Sequence changes in a minibinder against a Lactobacillales sugar permease

Target, sugar permease from Lactobacillales: MFFNKKKEDIFAPVNGQIIKLENVNDPVFSSKAMGDGFGIEPEENHIYSPIIGKVISVFPTKHAILLETKKGQSVLVHIGIDTVELNGQGIDVHVAEGQKVSEETLLATVDLPFILEQGKQTTVIVAFEDIASIELINNNHVKVHEKLGDL

Starting binder: MEKIIYKVISIDPEGNRYEEIFDSFKKASDYLFEEFGIKLTPEDEQVSLDFRVQKPDGQWYVFVFRLEVN

A model of the two together, with the target as the first chain:
């Protein structure tokens, strides 16, 4: 029982450049009010799960997906900045509440040119609720499914 | 045990986080209206939501997470 502290892996959800959370252009996330995490500037339109666990909620505006790891850690995947204002346009979610996910599970497809045309940033944000600090193995360019660290 | 709770996270213009947990949609809805002027619809009971709310002190961010607990 007291050795049941196996860490859970964090995976890159998309090919792209990591952005330290404090440098994300959204004060809700950069202040770490939603926990520590990271941003990533996507180079491709397929966004995969950053964790192994399950889908807790898909926001009706499709800009955010709440996940939970096997150990119960809440993880918020927020697609773009201020993209709630697009009312689901430019984002197509491929998962549903209750669905099991792994690093190979496609969460969403994002029309990056459309989002940019609407004046929004495409930064994908991954935040880990109630986690004060995470340590990433790679803080630069990452490949989708790459292990970035653990919880 | 398909109990549903509503976790409301609000963040003020300075980045301070506040959390309230409600064991019913009605309680969460009443709180959101009283504190933020947010009017939920019956359809909102089934989803998680977020809002931007302009108050005299600045812009607030409000997340409403619908969570199933065992």
């Amino acid at each position: 029982m007291f050795f049941n502290k196996k860490k859970e892996d964090i995976f890159a959800p998309v090919n792209g450049q990591i952005i330290k959370l404090e440098n994300v252009n959204d004060p809700v996330f950069s202040s770490k009010a939603m926990g520590d995490g990271f941003g990533i500037e996507p180079e491709e339109n397929h966004i995969y799960s950053p964790i192994i666990g399950k889908v807790i909620s898909v926001f009706p505006t499709k800009h955010a997906i709440l996940l939970e790891t096997k150990k119960g850690q809440s993880v918020l995947v927020h697609i773009g900045i201020d993209t709630v204002e697009l009312n689901g346009q430019g984002i197509d979610v491929h998962v549903a509440e209750g669905q099991k996910v792994s690093e190979e599970t496609l969460l969403a497809t994002v029309d990056l040119p459309f989002i940019l045309e609407q004046g929004k940033q495409t930064t994908v944000i991954v935040a880990f609720e109630d986690i004060a600090s995470i340590e990433l193995i790679n803080n630069n360019h990452v490949k989708v499914h790459e292990k970035l660290g653990d919880l | 045990m398909e109990k549903i709770i509503y976790k409301v996270i609000s963040i003020d213009p300075e980045g301070n986080r506040y959390e309230e947990i409600f064991d019913s949609f009605k309680k969460a809805s009443d709180y959101l209206f009283e504190e933020f002027g947010i009017k939920l619809t019956p359809e909102d009971e089934q989803v998680s939501l977020d809002f931007r709310v302009q108050k005299p002190d600045g812009q607030w961010y409000v997340f409403v997470f619908r969570l199933e607990v065992n």

Every effect reported here rests on a computed assessment of a predicted interface, so neither the structures nor the outcomes are measured.

1. Benchmarked against the starting design, the Leu49Arg and Phe63Lys mutant ranks far lower for predicted binding. In the starting binder, Leu49 on strand 3 rests against target Pro60, and Phe63 on strand 4 covers target Val28, Met34 and Phe59. The mutant cannot be placed reliably on the target. Putting charges against nonpolar surface is a likely cost, though the two changes are not separated. The starting design remains the incumbent, the best so far and the parent of the next mutant.

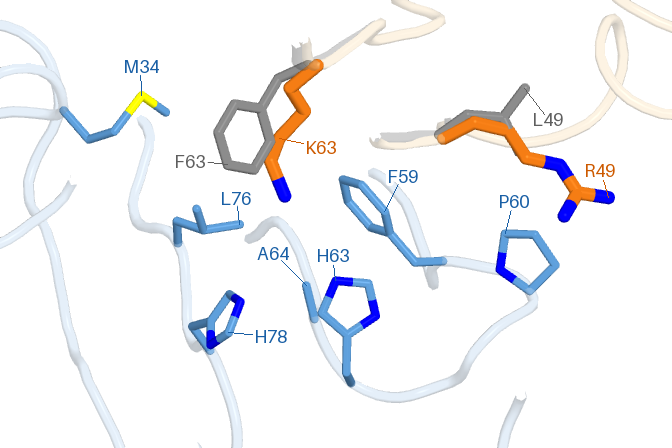
Phe63Lys and Leu49Arg laid onto the earlier pose, with old side chains gray, new ones orange and target residues, including Met34, Phe59 and Pro60, blue. Here and below, any dashes link polar atoms that lie close in one sampled model; some don't hold up in repeat predictions, and the text doesn't count them.

2. Our model suggests that Ile9Leu hinders recognition of the target. Binder Ile9, on strand 1, touches target Met34, and with leucine no dependable binding arrangement emerges. The two side chains are isomers, so shape or the preference of β-branched residues for strands may matter here. Ile9 stays.

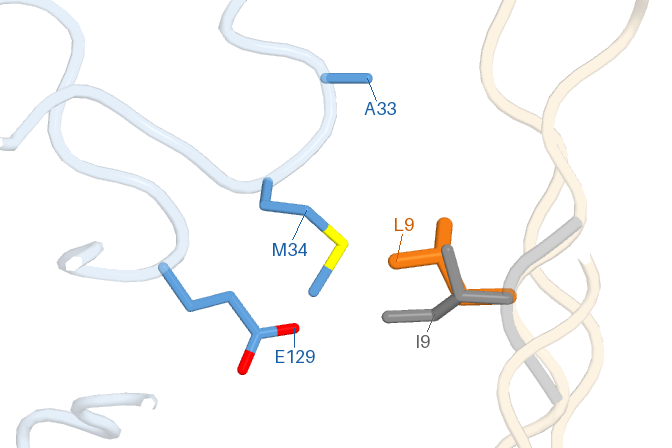
Ile9Leu beside target Ala33, Met34 and Glu129.

3. Leu49Phe with Asp50Glu leaves the design a much stronger predicted binder. Both sit on strand 3, where position 49 meets target Pro60 with either side chain. Binder Asp50 lies against target Phe59 and hydrogen-bonds to His63. Glu50 keeps these contacts, adds a hydrogen bond to target His78 and packs against His63 and Val84. Elsewhere, binder Phe63 reaches target Leu76, while target Asp130 gains a salt bridge with binder Lys7 and a like-charged neighbor in binder Glu19. Glutamate's longer reach is a plausible explanation, although it is not tested alone. This mutant becomes the incumbent.

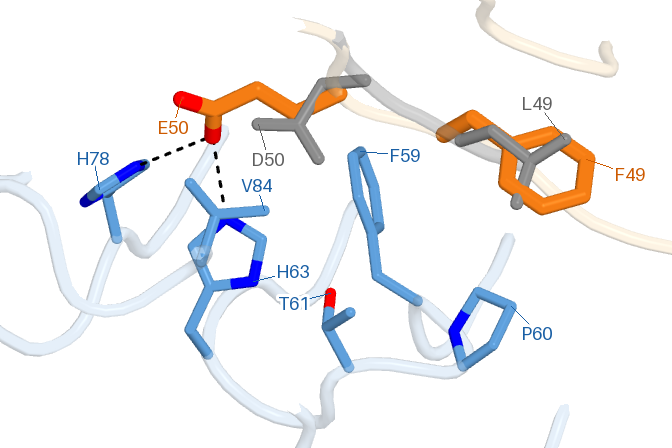
Asp50Glu and Leu49Phe with target Phe59, Pro60, His63, His78 and Val84.

4. Should Glu50Asn, Phe63Tyr and Arg66Lys be made, recognition is expected to deteriorate sharply. Binder Asn50 holds target Phe59 and His63 but no longer reaches His78 or Val84. Binder Tyr63 trades target Leu76 for Phe59, and Lys66, on strand 4, preserves the salt bridge to target Glu97. The shorter residue at 50 and a hydroxyl brought into nonpolar surroundings may both contribute. None of the changes is kept.

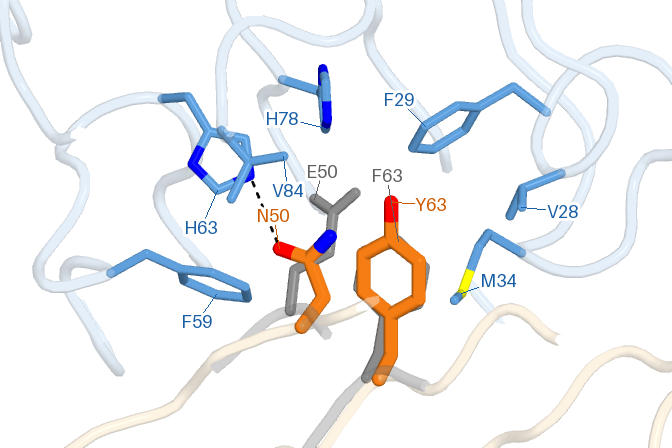
Phe63Tyr and Glu50Asn among target Val28, Met34, Phe59, His63 and His78.

5. Set against the incumbent, the Ile11Val mutant ranks about equally for predicted binding. On strand 1, binder Ile11 touches target Val28, Ala33 and Met34, whereas valine touches only Ala33. Both the attractive and the repulsive pairings with target Asp130 also disappear. The extra packing of isoleucine appears dispensable, but the incumbent stands.

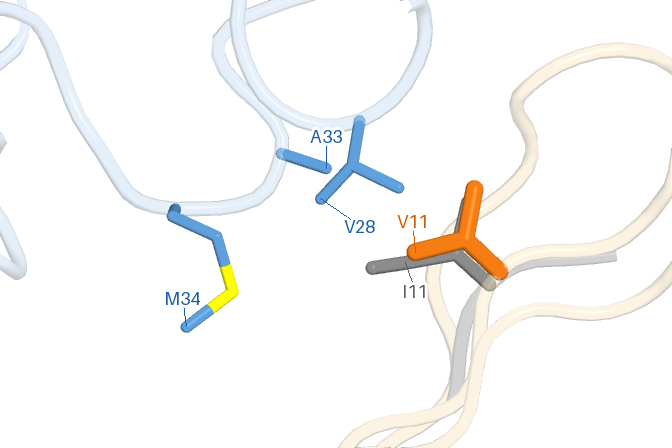
Ile11Val next to target Val28, Ala33 and Met34.

6. The model suggests that Ser48Thr greatly hinders recognition. Binder Ser48, in the loop before strand 3, sits against target Phe59 and hydrogen-bonds to target Ser57. Threonine retains the packing and a hydrogen bond, but the backbone hydrogen bond with Ser57 is lost, and binder Phe63 leaves target Leu76. The added methyl group may shift a closely fitted loop. Ser48 is retained.

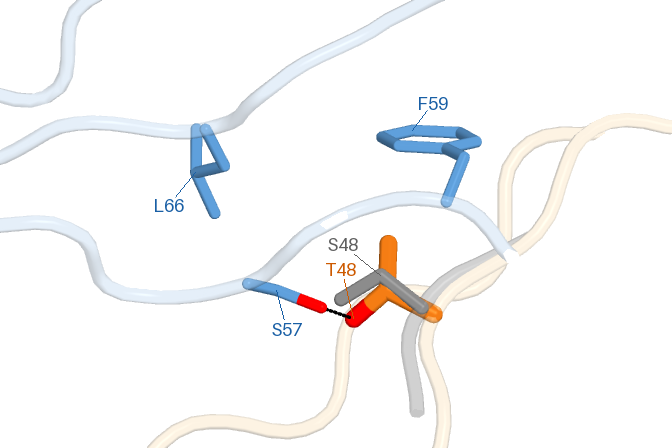
Ser48Thr with target Ser57, Phe59 and Leu66.

7. Phe49Leu, Arg52Asn and Glu68Lys together make the design a stronger binder in the prediction. Leu49 still meets target Pro60. On strand 3, binder Arg52 forms salt bridges with target Asp82 and Glu85 and touches Val84, whereas Asn52 hydrogen-bonds to the same acids. On strand 4, binder Glu68 only grazes target Lys54, while Lys68 pairs with target Glu97. That new charge pair may help, but some salt bridges elsewhere are lost and no single change can be credited. All three pass into the new incumbent.

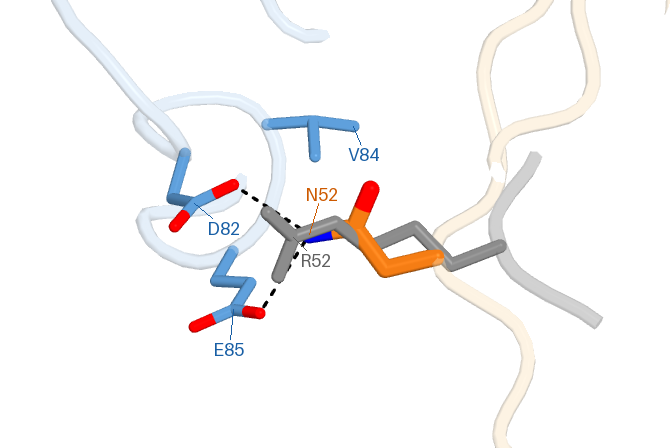
Arg52Asn facing target Asp82, Val84 and Glu85.

8. Should Asn52Arg be made, modelled recognition continues essentially unaltered. Arginine replaces the hydrogen bonds to target Asp82 and Glu85 with a salt bridge to Asp82 and packing against Asp82 and Val84. Either residue seems to suit this acidic patch, which points to position 49 or 68 as the source of the preceding gain. The incumbent keeps Asn52.

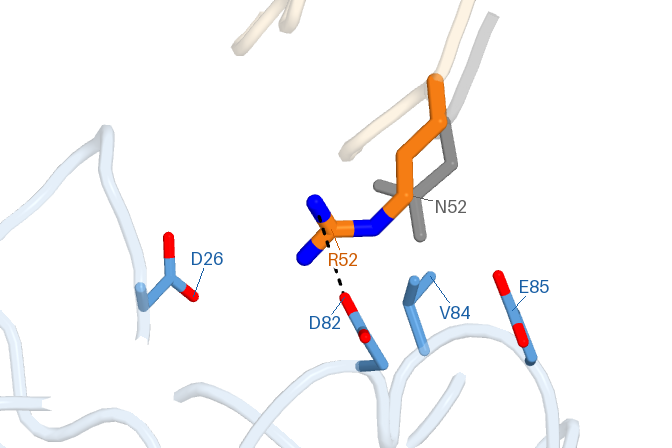
Asn52Arg near target Asp26, Asp82, Val84 and Glu85.

9. Benchmarked against the present incumbent, Ile11Val ranks higher for predicted binding. Binder Ile11 now touches target Val28 and Ala33, and valine keeps only Val28. The contacts do not explain the gain. The same change is neutral in mutant 5, so its effect appears to depend on the rest of the sequence. Val11 is carried forward.

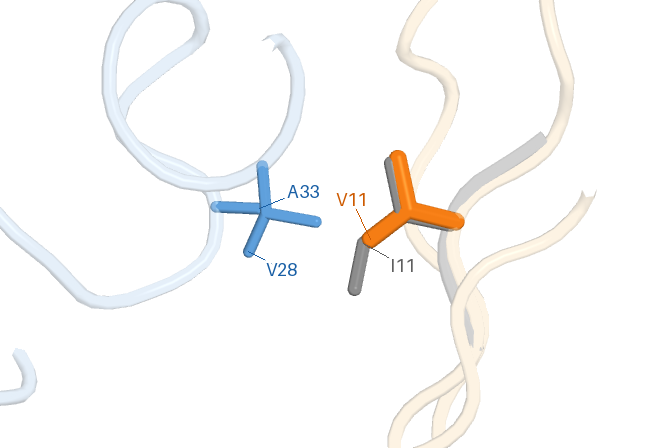
Ile11Val alongside target Val28 and Ala33.

10. Our model indicates that Ser48Tyr severely hinders recognition. The ring lies against target Ser57, Phe59 and Leu66, but the hydrogen bond to Ser57 is gone. Binder Phe63 and Phe65, both on strand 4, lose target Phe59, and Phe63 also loses target His78. Bulk in the loop probably displaces these aromatic residues. The incumbent is unchanged.

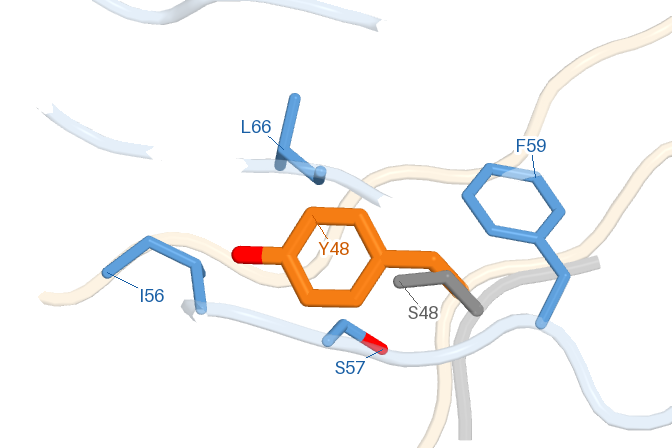
Ser48Tyr with target Ile56, Ser57, Phe59 and Leu66.

11. Ser48Ile leaves the design a much weaker predicted binder. Isoleucine likewise gives up the hydrogen bond for packing against target Ser57, Phe59 and Leu66. Binder Phe63 parts from target His78, and binder Phe65 from target Phe59 and Leu76. A new backbone hydrogen bond between binder Gly15 and target Ser31 apparently cannot compensate. The change is dropped.

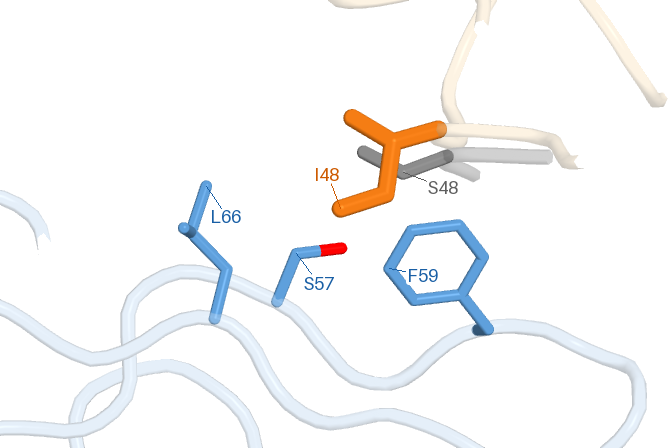
Ser48Ile beside target Ser57, Phe59 and Leu66.

12. With Val11Ile, Asn52Arg and Val62Ile, recognition is expected to deteriorate. Binder Ile11 spreads over target Val28, Ala33 and Met34, and binder Arg52 engages target Asp82 but not Glu85. Position 62, on strand 4, makes no consistent contact before or after, while its neighbor Phe63 loses target His78. Undoing Val11 fits the decline, given mutants 8 and 9, but an indirect effect of Ile62 remains possible. The incumbent holds.

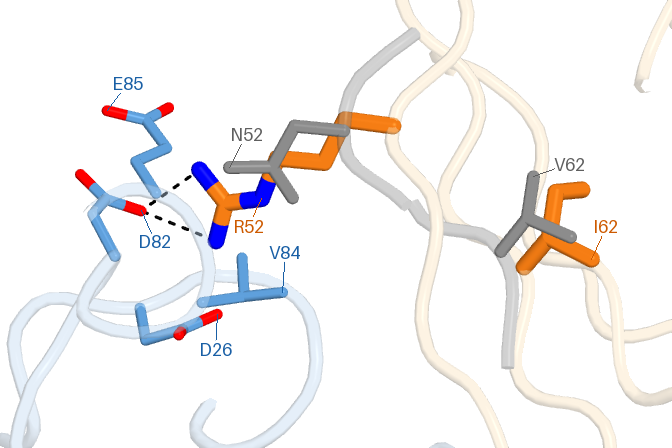
Asn52Arg and Val62Ile, shown with target Asp26, Asp82, Val84 and Glu85.

13. Compared with the incumbent, the Lys7Tyr, Arg17Phe and Glu50Leu mutant ranks far lower for predicted binding. In the incumbent, Lys7 on strand 1 pairs with target Glu129, Arg17 on strand 2 hydrogen-bonds to the backbone of target Ala33, and Glu50 bonds to target His63 and His78. The mutant yields no trustworthy complex. Removing all of these charged groups at once is the likely cause, with each one's share unknown. Nothing is carried forward.

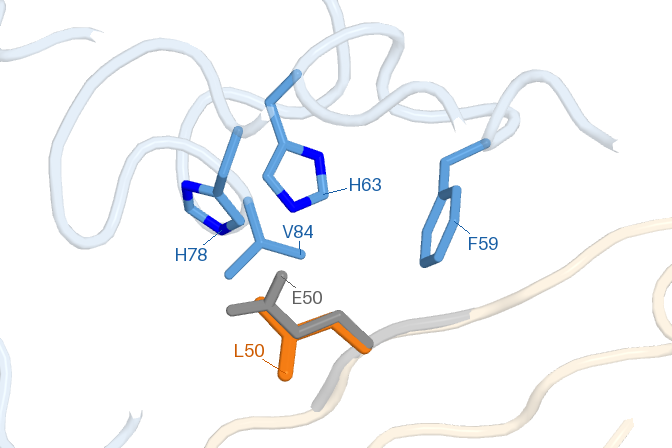
Glu50Leu laid onto the earlier pose, with target Phe59, His63, His78 and Val84.

14. The model suggests that Ser48Asn, Asn52Arg and Tyr61Thr jointly hinder recognition. Binder Asn48 preserves a hydrogen bond to target Ser57, and binder Arg52 pairs with target Asp26 and Asp82. On strand 4, Tyr61 covers target Pro27 and Val28, while threonine reaches only Val28. Binder Leu49, Glu50 and Phe63 lose target Pro60, Phe59 and His78, respectively. Looser packing may outweigh the added salt bridges, and the mutant is set aside.

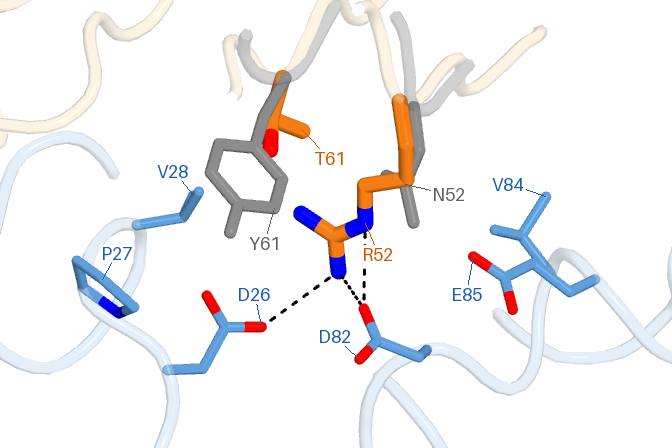
Asn52Arg and Tyr61Thr near target Asp26, Pro27, Val28, Asp82 and Glu85.

15. Val11Ile with Phe65Tyr leaves the design a weaker binder, as modelled. Binder Phe65 sits among target Met34, Phe59, Leu66 and Leu76, and tyrosine loses Leu76. Binder Ile11 adds target Ala33 and Met34, but binder Tyr61 loses target Pro27 and binder Phe63 loses target Phe59 and His78. A hydroxyl may fit this nonpolar site poorly, though Ile11 alone could account for the decline. Neither change is kept.

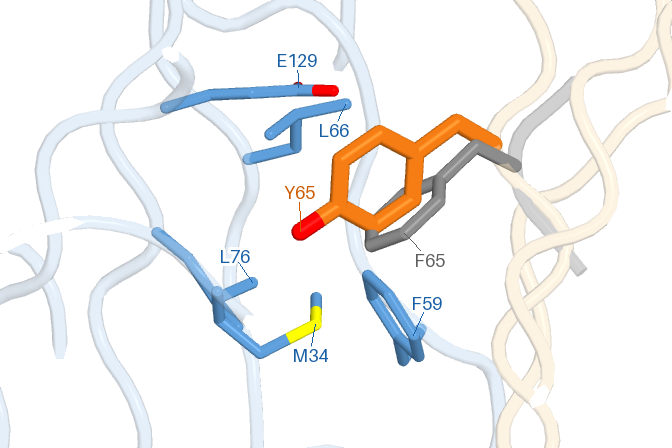
Phe65Tyr among target Met34, Phe59, Leu66 and Leu76.

16. Should Ser48Gln and Glu50Phe be made, predicted recognition deteriorates steeply. The incumbent's Ser48 and Glu50 hydrogen-bond to target Ser57, His63 and His78, but the mutant's placement is too uncertain to assign new contacts. Both replacements are larger and phenylalanine has no polar group, so crowding and lost hydrogen bonds are plausible causes. The incumbent stays.

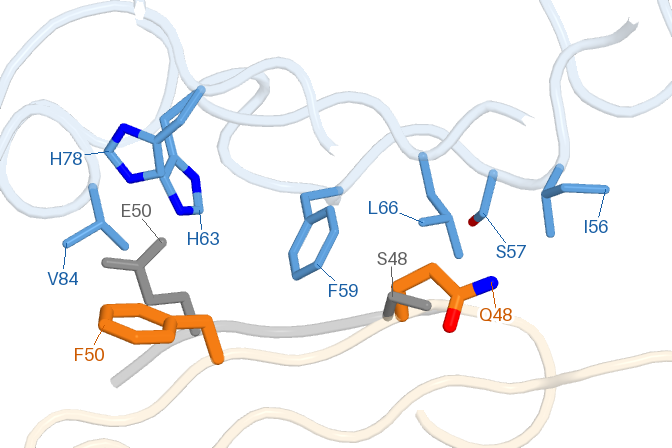
Glu50Phe and Ser48Gln with target Ser57, Phe59, His63 and His78.

17. Benchmarked against the incumbent, Ser48Leu ranks lower for predicted binding. Leucine touches target Ser57, Phe59 and Leu66 without serine's hydrogen bond. Binder Phe63 loses target His78, and binder Phe65 loses target Phe59 and Leu66. The penalty is milder than for threonine, isoleucine or tyrosine, a difference the contacts do not explain, but all are consistent with limited room at this position. Ser48 remains.

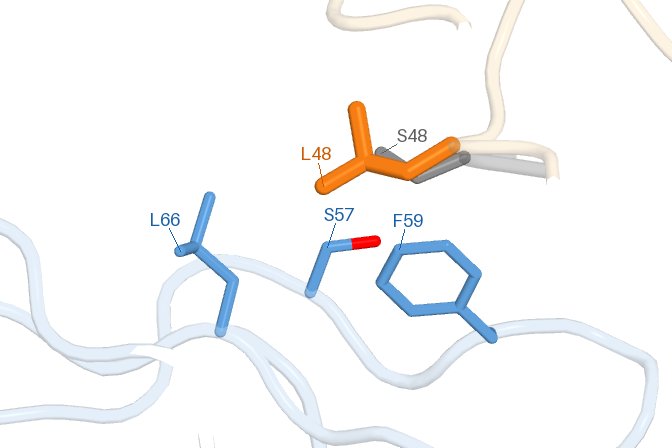
Ser48Leu next to target Ser57, Phe59 and Leu66.

The best design overall is mutant 9: MEKIIYKVISVDPEGNRYEEIFDSFKKASDYLFEEFGIKLTPEDEQVSLEFNVQKPDGQWYVFVFRLKVN

It differs from the start by Ile11Val, Asp50Glu, Arg52Asn and Glu68Lys, ranks far higher for predicted binding and has a confidently modelled interface.

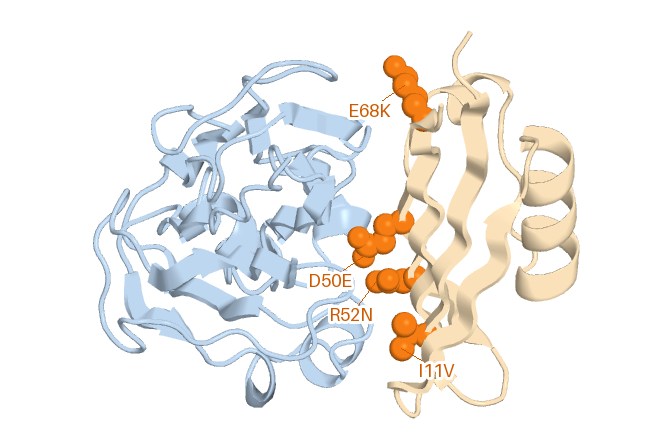
The whole final complex, with the target pale blue, the binder pale orange and the side chains that differ from the start as orange spheres.

Against this target, the predictions favor a nonpolar center with closely fitted polar contacts beside it. Binder Phe63 and Phe65 cover the patch formed by target Val28, Met34, Phe59, Leu66 and Leu76. Binder Ile9, Val11 and Tyr61 extend that packing, and binder Val47 and Leu49 meet target Pro60. Position 48 favors a small hydrogen-bonding residue facing target Ser57, with serine ahead of every replacement tried. Position 50 appears to favor glutamate, which reaches both target His63 and His78, although it is only ever changed alongside other positions.

Around this center, the favored design complements the target's acids. Binder Lys7 pairs with target Glu129, binder Lys68 with target Glu97, and either asparagine or arginine at 52 with target Asp82, while binder Arg17 holds the backbone of target Ala33. The predictions disfavor larger residues at 48 and leucine at 9. Less certainly, because the evidence comes from combined changes, they also disfavor charges or hydroxyls in the nonpolar contacts and shorter or nonpolar residues at 50. Extra packing by one side chain is a poor guide to predicted binding, especially when its neighbors lose theirs.